Student: The target is an XRE family transcriptional regulator from Coriobacteriia: MMNLRLRERREALGLNQKELAQKVGKSFRTIQSWEREESYPNAELVAALCEVFNTDPNDLLGWYEEHPEDRPAAPAGAEGELITCYRQSTEKRRSKILETARDQAELSQAQAETAGEERLEADQVRSA

The starting antibody Fv, numbered sequentially along each chain, is: VH: QVQLVQSGAEVKKPGASVKVSCKASGYTFTKGSINWVRQAPGQGLEWMGDIVPNNGKTQYDKKFQGRVTMTRDTSISTAYMELSRLRSDDTAVYYCARPLEDVESDIFDFVWGQGTTVTVSS VL: DIQMTQSPSFLSASVGDRVTITCRASQGIDKYLAWYQQKPEKAPKRLIYAASNLESGVPSRFSGSGSGTEFTLTISSLQPEDFATYYCQQLYILPLTFGQGTKLEIK

This is the structural model for those sequences.
């Protein structure tokens, strides 16, 4: 069952039919045809639509609705929560979340290097 | 080869209804749409509306809204147009037509049925 | 709704003449215009699609041009079988609309 949900996806991006047509290099009439399920995009146009909507072909074509076992695993636990919080944030707050994540990753790498240096020093003292 | 074959001529009285059929062959009927266009004697072509056979969605010209019903039966690849509360000025040839859309070339073409004459007289 | 206006409504010409029929749209329709030929008691026959593309099997004396709001159908050397009524149709947006027609009579 092919359900592209093109109107829903287009409206979520704030695009009218003419703007979507321009993004994929097709006519206004073709977008109307797709949204009425009068016709369907070919494989190249499916790929172009995936780029516009930032999704994969399985999602666009409704494959995951019929085959939920093929859906990529969402991160579980804290990782999943982090992604959810990020996606629910405004653009400005997303930038702060990302900045914080980068800072904590850098601090963790520095801590790992320090622990490795302490281990080497301890080994040298013992052999001495 | 794409073909649209319509039902035969009809003679109706004012106030009656007419239902014209359009049987499609030579392509997958659930792809595309079926359009209905009429032409009164000595007059131009007038688009009435269309139906998408895949899901039954319709759009009618405002001139016919409330009097026209377009349906289809996908099991026999047939579309129907019913016009109710007929008047003498509904006397016309009624055509079904299918746009041949080439998604890759972004071109729309029409293949026409042979036409069905509907005469409304008292 | 997009109104399509053809000119002239009637045209009389001799075999061999060059004939031009014009179609004007009330708003821009890009290239999404078709030209049809209709002979008495026959369904319309498409001649030109996408404003300028000649349909397969249509004689090369027919040509179309234009975009946006102004379109022309040209018959470069009129033949006896070309007497008919000619229609333009916009295919840009529903409802699809037709010009009122141009009846071409051959002297």
């Amino acid at each position: 069952m092919m359900n592209l949900r093109l109107r829903e996806r287009r409206e979520a991006l704030g695009l009218n039919q003419k703007e979507l047509a321009q993004k994929v290099g097709k006519s206004f009439r073709t977008i109307q045809s797709w949204e009425r399920e009068e016709s369907y995009p070919n494989a190249e146009l499916v790929a172009a639509l995936c780029e516009v909507f930032n999704t994969d072909p399985n999602d666009l074509l409704g494959w995951y609705e019929e085959h939920p076992e093929d859906r990529p695993a969402a991160p579980a636990g804290a990782e999943g929560e982090l992604i959810t919080c990020y996606r629910q944030s405004t653009e400005k707050r997303r930038s702060k979340i990302l900045e914080t994540a980068r800072d904590q990753a850098e601090l963790s790498q520095a801590q790992a290097e320090t622990a490795g240096e302490e281990r080497l020093e301890a080994d040298q003292v013992r052999s001495a | 080869q794409v073909q649209l074959v319509q039902s035969g001529a009809e003679v109706k009285k004012p106030g009656a209804s007419v239902k014209v059929s359009c049987k499609a062959s030579g392509y997958t009927f659930t792809k595309g749409s079926i359009n209905w266009v009429r032409q009164a004697p000595g007059q131009g072509l007038e688009w009435m509306g269309d139906i998408v056979p895949n899901n039954g969605k319709t759009q009618y010209d405002k001139k016919f809204q409330g009097r026209v019903t377009m349906t289809r039966d996908t099991s026999i690849s047939t579309a129907y147009m019913e016009l109710s509360r007929l008047r003498s000025d509904d006397t016309a040839v009624y055509y079904c037509a299918r746009p041949l859309e080439d998604v890759e070339s972004d071109i729309f073409d029409f293949v026409w049925g042979q036409g069905t004459t509907v005469t409304v007289s008292s | 709704d997009i109104q399509m206006t053809q000119s002239p409504s009637f045209l009389s010409a001799s075999v061999g003449d060059r004939v031009t029929i014009t179609c004007r749209a009330s708003q821009g329709i890009d290239k999404y215009l078709a030209w049809y030929q209709q002979k008495p008691e026959k369904a319309p026959k498409r001649l030109i699609y996408a404003a300028s593309n000649l349909e397969s099997g249509v004689p090369s004396r027919f040509s179309g041009s234009g975009s946006g709001t102004e379109f022309t159908l040209t018959i470069s050397s009129l033949q006896p079988e070309d007497f008919a009524t000619y229609y333009c149709q916009q295919l840009y947006i529903l409802p699809l609309t037709f010009g009122q027609g141009t009846k071409l009579e051959i002297k």

What does the site look like?

Tutor: The target presents Phe28, Arg29, Thr30, Gln32 and Arg36 on a helical stretch, between loops carrying Lys26 and Ser27 on one side and Glu37 and Glu38 on the other. Heavy CDR3 covers the Lys26 end, heavy CDR1 and CDR2 meet the acidic end, and light CDR3 rests on Phe28. I mark antibody residues heavy or light; the rest are the target's. All structures and binding changes here come from computation, not measurement.

Student: Is heavy Gly32Gln + heavy Asp106Thr likely to gain or lose affinity?

Tutor: It is predicted to lose a great deal. Originally, heavy Gly32 makes a backbone hydrogen bond with Glu38, and heavy Asp106 bonds to Ser27 and Thr30. The variant has no reliable pose, so its contacts cannot explain the loss.

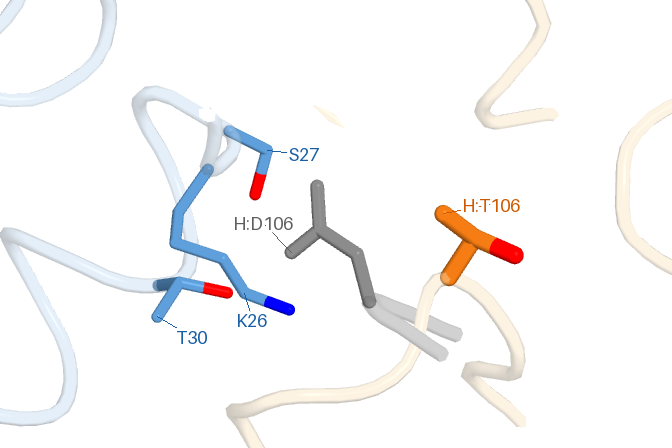
Heavy Asp106Thr is overlaid on the earlier pose, with the old side chain gray, the new one orange, and target Lys26, Ser27 and Thr30 blue. Each close-up shows one of several predicted models, with close polar atoms joined by dashes; the description keeps to bonds found in a majority of the models.

Student: If heavy Pro99Asp + light Ile93Asp were the only differences, would binding remain the same?

Tutor: No, predicted binding increases, making this the current lead. Heavy Pro99 only grazes Glu38, whereas the aspartate forms a salt bridge with Arg29. Light Asp93 keeps the isoleucine's contact with Phe28 and adds a hydrogen bond to Gln32. Pairing the arginine's positive charge plausibly helps, though either substitution could contribute.

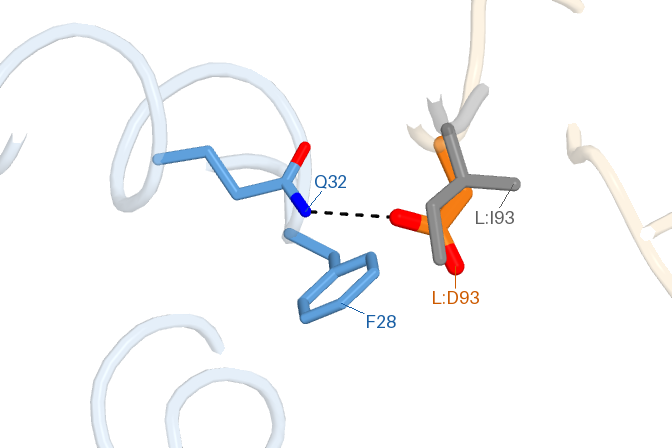
Light Ile93Asp is shown with target Phe28 and Gln32.

Student: Briefly: heavy Gly32Arg + heavy Ser33Ile + light Tyr92Phe + light Asp93Lys, and binding?

Tutor: Severely impaired, by prediction. In the current lead, both heavy positions lie by Glu38 and both light positions touch Phe28. The variant cannot be placed with confidence, leaving the cause open.

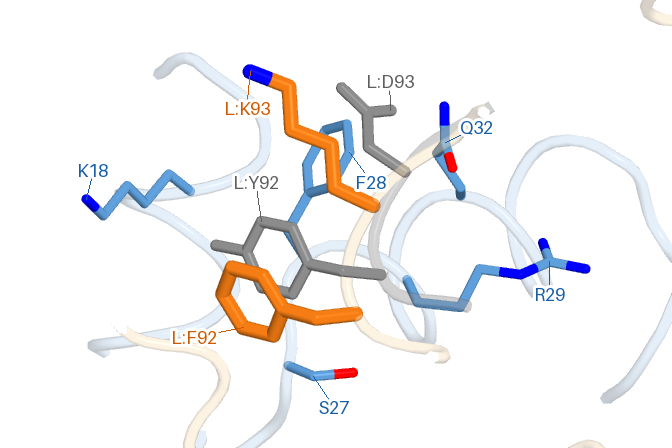
Light Tyr92Phe + light Asp93Lys appear with target Lys18, Phe28 and Gln32.

Student: Give me a call on heavy Asp50Ser + heavy Phe108His: keep, cut, or indifferent?

Tutor: Cut; modelled binding worsens. Heavy Asp50 forms a salt bridge with Arg36, while the small, neutral serine makes no lasting contact. Heavy His108 lies against Arg29 as the phenylalanine does, so the missing charge pair is the likelier cause.

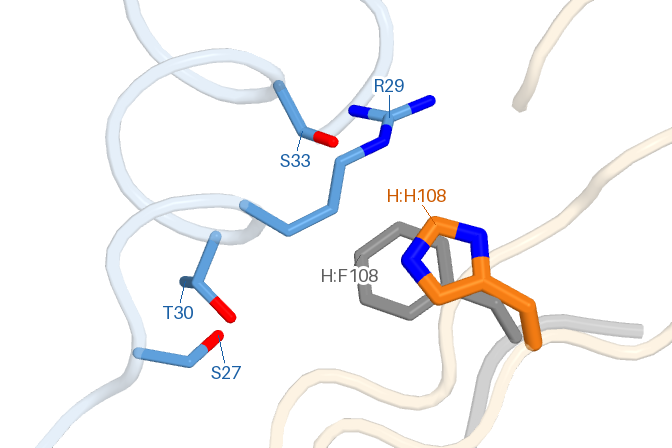
Heavy Phe108His is shown with target Arg29 and Thr30.

Student: How does heavy Leu100Tyr + heavy Glu101Asn + heavy Phe108Ile + light Asp30Glu compare with the current lead?

Tutor: It is predicted to outperform it, and all four carry forward. Heavy Asn101 keeps the glutamate's hydrogen bond to Thr30 and adds packing against Arg29, which heavy Ile108 still touches. Nearby, heavy Glu104 and heavy Asp106 gain bonds to Lys26 and Ser27, respectively. Heavy 100 stays peripheral and light 30 out of contact. Heavy CDR3 may sit better overall, but no single substitution can take credit.

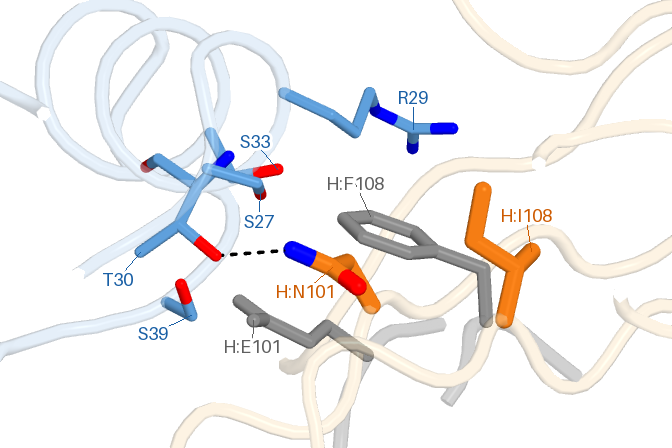
Heavy Glu101Asn + heavy Phe108Ile appear with target Ser27, Arg29 and Thr30.

Student: Would heavy Asn55Asp + light Tyr32Ala count as affinity maturation?

Tutor: No, computed affinity erodes sharply. Heavy Asn55 bonds to Glu37 and the backbone of Arg36; aspartate lacks its hydrogen bond donor and puts a negative charge beside Glu37, probably repelling it. Light Ala32 also gives up the tyrosine's bond and packing with Ser27.

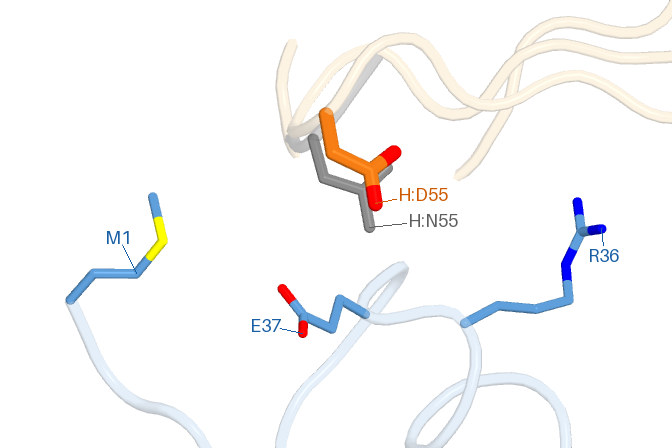
Heavy Asn55Asp is shown with target Arg36 and Glu37.

Student: Assess heavy Lys31Asn + heavy Asn55Thr + heavy Asn101Tyr + light Leu94Val: a gain or a loss?

Tutor: A predicted loss of affinity. Heavy Thr55 touches Glu37 without the asparagine's hydrogen bonds, light Val94 no longer reaches Arg36, and heavy 31 loses a marginal contact with Glu38. Heavy Tyr101 adds a bond to Ser27, but its loop neighbours lose their bonds to Lys26. Even a new salt bridge from heavy Lys57 to Glu37 apparently cannot compensate.

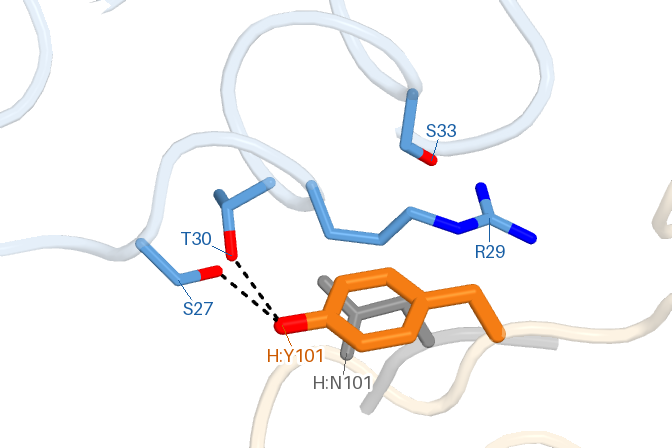
Heavy Asn101Tyr is shown with target Ser27, Arg29 and Thr30.

Student: With only light Tyr92Arg + light Asp93Leu changed, would binding remain the same?

Tutor: Yes, it is expected to stay about level, so the current lead stands. Both positions still lie against Phe28, although light 93 loses its bond to Gln32. This suggests that covering the aromatic ring matters more than that bond.

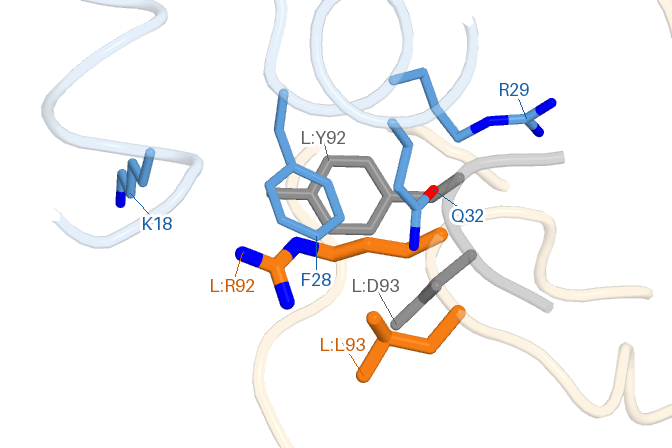
Light Tyr92Arg + light Asp93Leu appear with target Phe28 and Gln32.

Student: In brief, what does heavy Gly32His + light Tyr92Trp do to binding?

Tutor: It greatly impairs predicted binding. No dependable pose emerges to show what becomes of the Glu38 backbone bond or the Phe28 packing. Light 92 accepts arginine in the previous step, so suspicion falls on losing the glycine, though tryptophan's bulk could also matter.

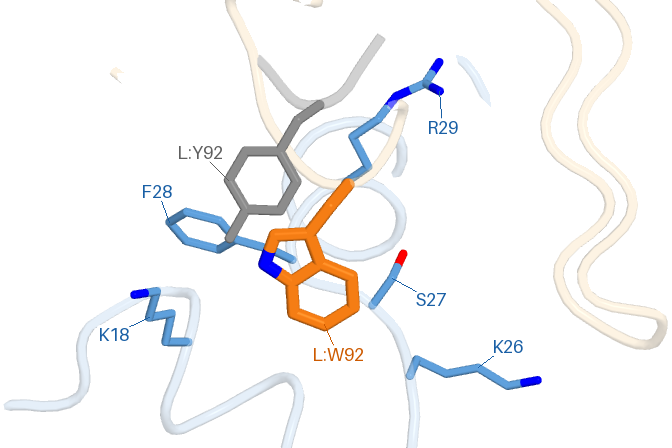
Light Tyr92Trp is shown with target Lys18 and Phe28.

Student: Keep, cut, or indifferent on heavy Gly32Lys + heavy Asp106Asn?

Tutor: Cut; computed binding is far worse, again without a trustworthy pose. In the current lead, heavy Asp106 forms a salt bridge with Lys26, which neutral asparagine cannot do. Every variant replacing heavy Gly32 shares this failure to settle, so its backbone bond to Glu38 may need glycine's small size or flexibility. None changes that position alone, however.

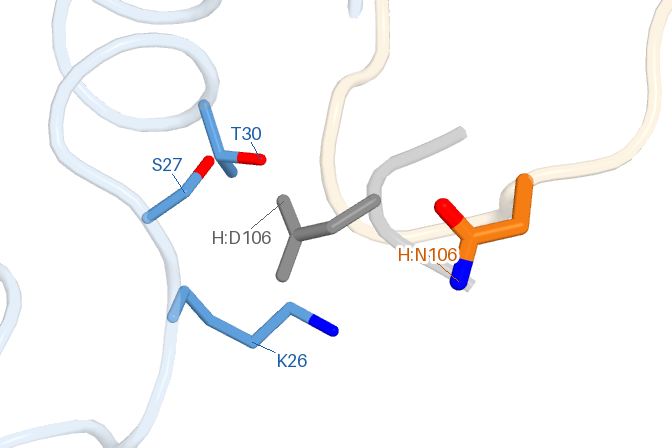
Heavy Asp106Asn is overlaid on the earlier pose with target Lys26, Ser27 and Thr30.

Student: Evaluate light Tyr32Ile + light Asp93Ile against the current lead.

Tutor: It is predicted to bind better and becomes the current lead. Light 93 returns to isoleucine, a hydrophobic partner for Phe28, and loses its bond to Gln32, while the backbone of light Tyr92 gains one. Light Ile32 gives up the tyrosine's Ser27 contacts and merely brushes Arg29, so the contacts explain the gain only partly.

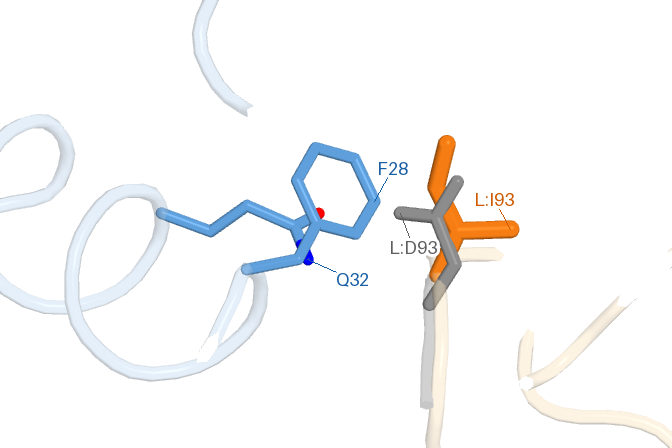
Light Asp93Ile is shown with target Phe28 and Gln32.

Student: Does heavy Asp99Glu + heavy Tyr100His mature affinity?

Tutor: No, modelled affinity erodes. Heavy Glu99 keeps the Arg29 salt bridge, but the longer side chain brings its charge near Glu38. Heavy His100 loses the tyrosine's faint contacts, and heavy Asn101 and light Leu91 lose contacts with Arg29. The shorter acid seems to fit better.

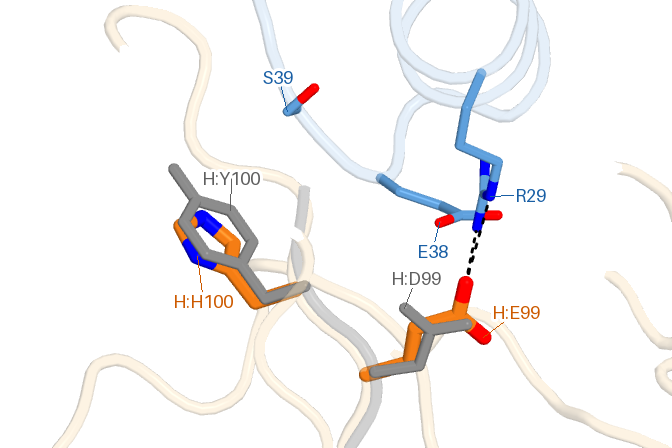
Heavy Asp99Glu + heavy Tyr100His appear with target Arg29, Glu38 and Ser39.

Student: Is heavy Asn101Leu + heavy Ile108Phe likely to gain or lose affinity?

Tutor: It is expected to lose affinity. Heavy Leu101 touches Thr30, but its side chain cannot hydrogen bond as asparagine does. Neither substituted position now packs against Arg29, and heavy Asp106 loses its Lys26 salt bridge. Any of these could contribute.

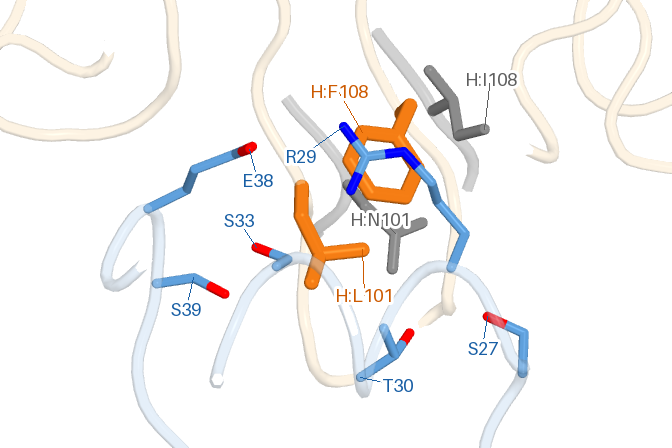
Heavy Asn101Leu + heavy Ile108Phe appear with target Arg29 and Thr30.

Student: If heavy Asp50Glu + light Leu94Arg were the only differences, would binding hold?

Tutor: No, predicted binding decreases. Heavy Glu50 preserves the Arg36 salt bridge. Light Arg94 touches Arg36 as the leucine does and pairs with Glu38, but it also brings positive charge close to Arg29 and Arg36. That repulsion may outweigh the new pairing.

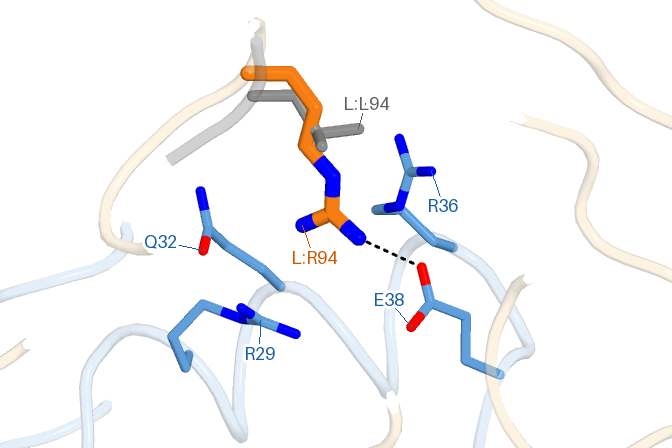
Light Leu94Arg is shown with target Arg29, Arg36 and Glu38.

Student: Briefly: heavy Asn101Gln + heavy Asp106Tyr + light Ile32Asp + light Tyr92Ile?

Tutor: Computed binding falls steeply. Heavy Tyr106 simply leans on Lys26, replacing the aspartate's salt bridge and its bonds to Ser27 and Thr30, plausibly the main cost. Light Ile92 still covers Phe28 but loses bonds to Lys18 and Gln32. Heavy Gln101 keeps a bond to Thr30, and light 32 remains marginal.

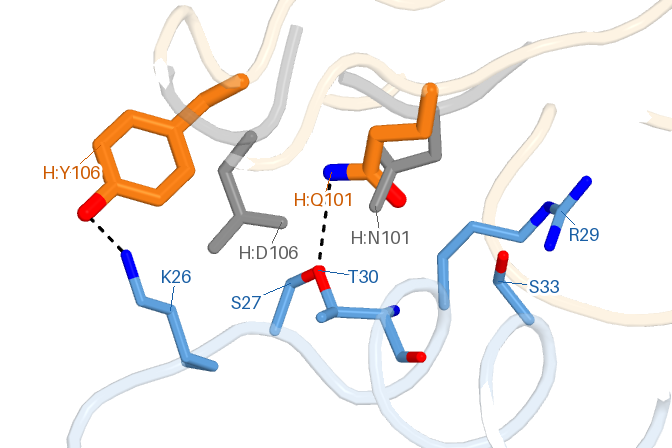
Heavy Asn101Gln + heavy Asp106Tyr appear with target Lys26, Ser27 and Thr30.

Student: What is your call on heavy Asp50Gln + heavy Val52Gln?

Tutor: Cut; predicted binding is much weaker. Heavy Gln50 reduces the Arg36 salt bridge to a hydrogen bond, and heavy 52 shifts its packing from Glu38 to Arg36. Bonds from heavy Gly32 to Glu38, heavy Asn54 to Tyr40 and heavy Asn55 to Arg36 vanish too, suggesting that the longer side chains unseat this whole patch.

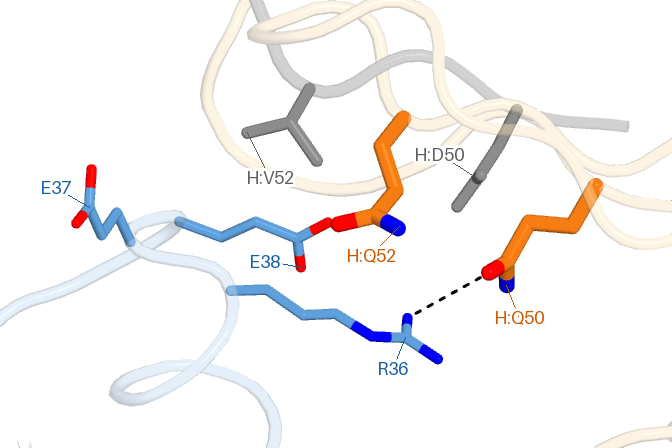
Heavy Asp50Gln + heavy Val52Gln appear with target Arg36, Glu37 and Glu38.

Student: How does heavy Asn101Leu + heavy Val103Asp + light Ile32Phe + light Ile93Ser compare?

Tutor: It is predicted to underperform the current lead. Heavy Leu101 loses the Thr30 hydrogen bond, and light Ser93 loses the Phe28 packing. Heavy 103 keeps its backbone bond to Lys26, though heavy Glu104 does not. New packing of light Phe32 against Ser27 and Arg29 apparently falls short of repaying these losses.

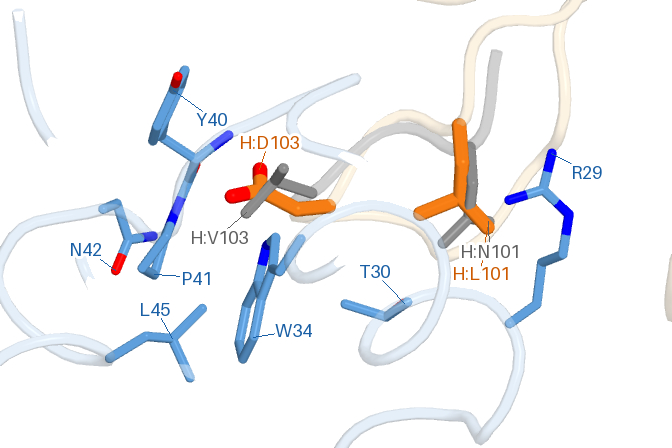
Heavy Asn101Leu + heavy Val103Asp appear with target Arg29, Thr30 and Trp34.

Student: Which design is best overall?

Tutor: The lead from the light Tyr32Ile + light Asp93Ile step, predicted to bind far better than the start. Its net substitutions are heavy Pro99Asp + heavy Leu100Tyr + heavy Glu101Asn + heavy Phe108Ile + light Asp30Glu + light Tyr32Ile.

Its sequence is: VH: QVQLVQSGAEVKKPGASVKVSCKASGYTFTKGSINWVRQAPGQGLEWMGDIVPNNGKTQYDKKFQGRVTMTRDTSISTAYMELSRLRSDDTAVYYCARDYNDVESDIIDFVWGQGTTVTVSS VL: DIQMTQSPSFLSASVGDRVTITCRASQGIEKILAWYQQKPEKAPKRLIYAASNLESGVPSRFSGSGSGTEFTLTISSLQPEDFATYYCQQLYILPLTFGQGTKLEIK

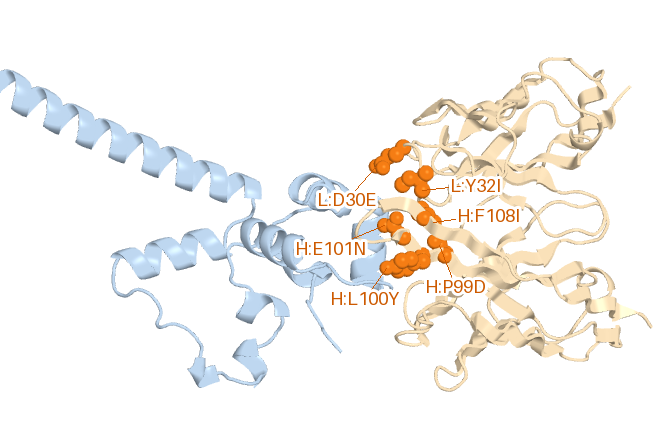
The final complex shows the target in pale blue and the binder in pale orange, with side chains that differ from the start as orange spheres.

Student: So what does this target want from a binder?

Tutor: The predictions favor short acids facing its basic residues: heavy Asp50 at Arg36, heavy Asp99 at Arg29 and heavy Asp106 at Lys26. Beside the acidic loop they favor compact, neutral residues, namely heavy Gly32, heavy Val52 and hydrogen-bonding asparagines at heavy 54 and 55. Heavy Asn101 supplies a polar partner for Thr30, while packing comes from heavy Ile108 on Arg29, light Tyr92 and light Ile93 on Phe28, and light Leu94 on Arg36.

Because substitutions come in groups, each preference is an inference. The predictions argue against replacing heavy Gly32, neutralizing those acids, putting leucine at heavy 101, or adding like charge beside Glu37 or the target's arginines.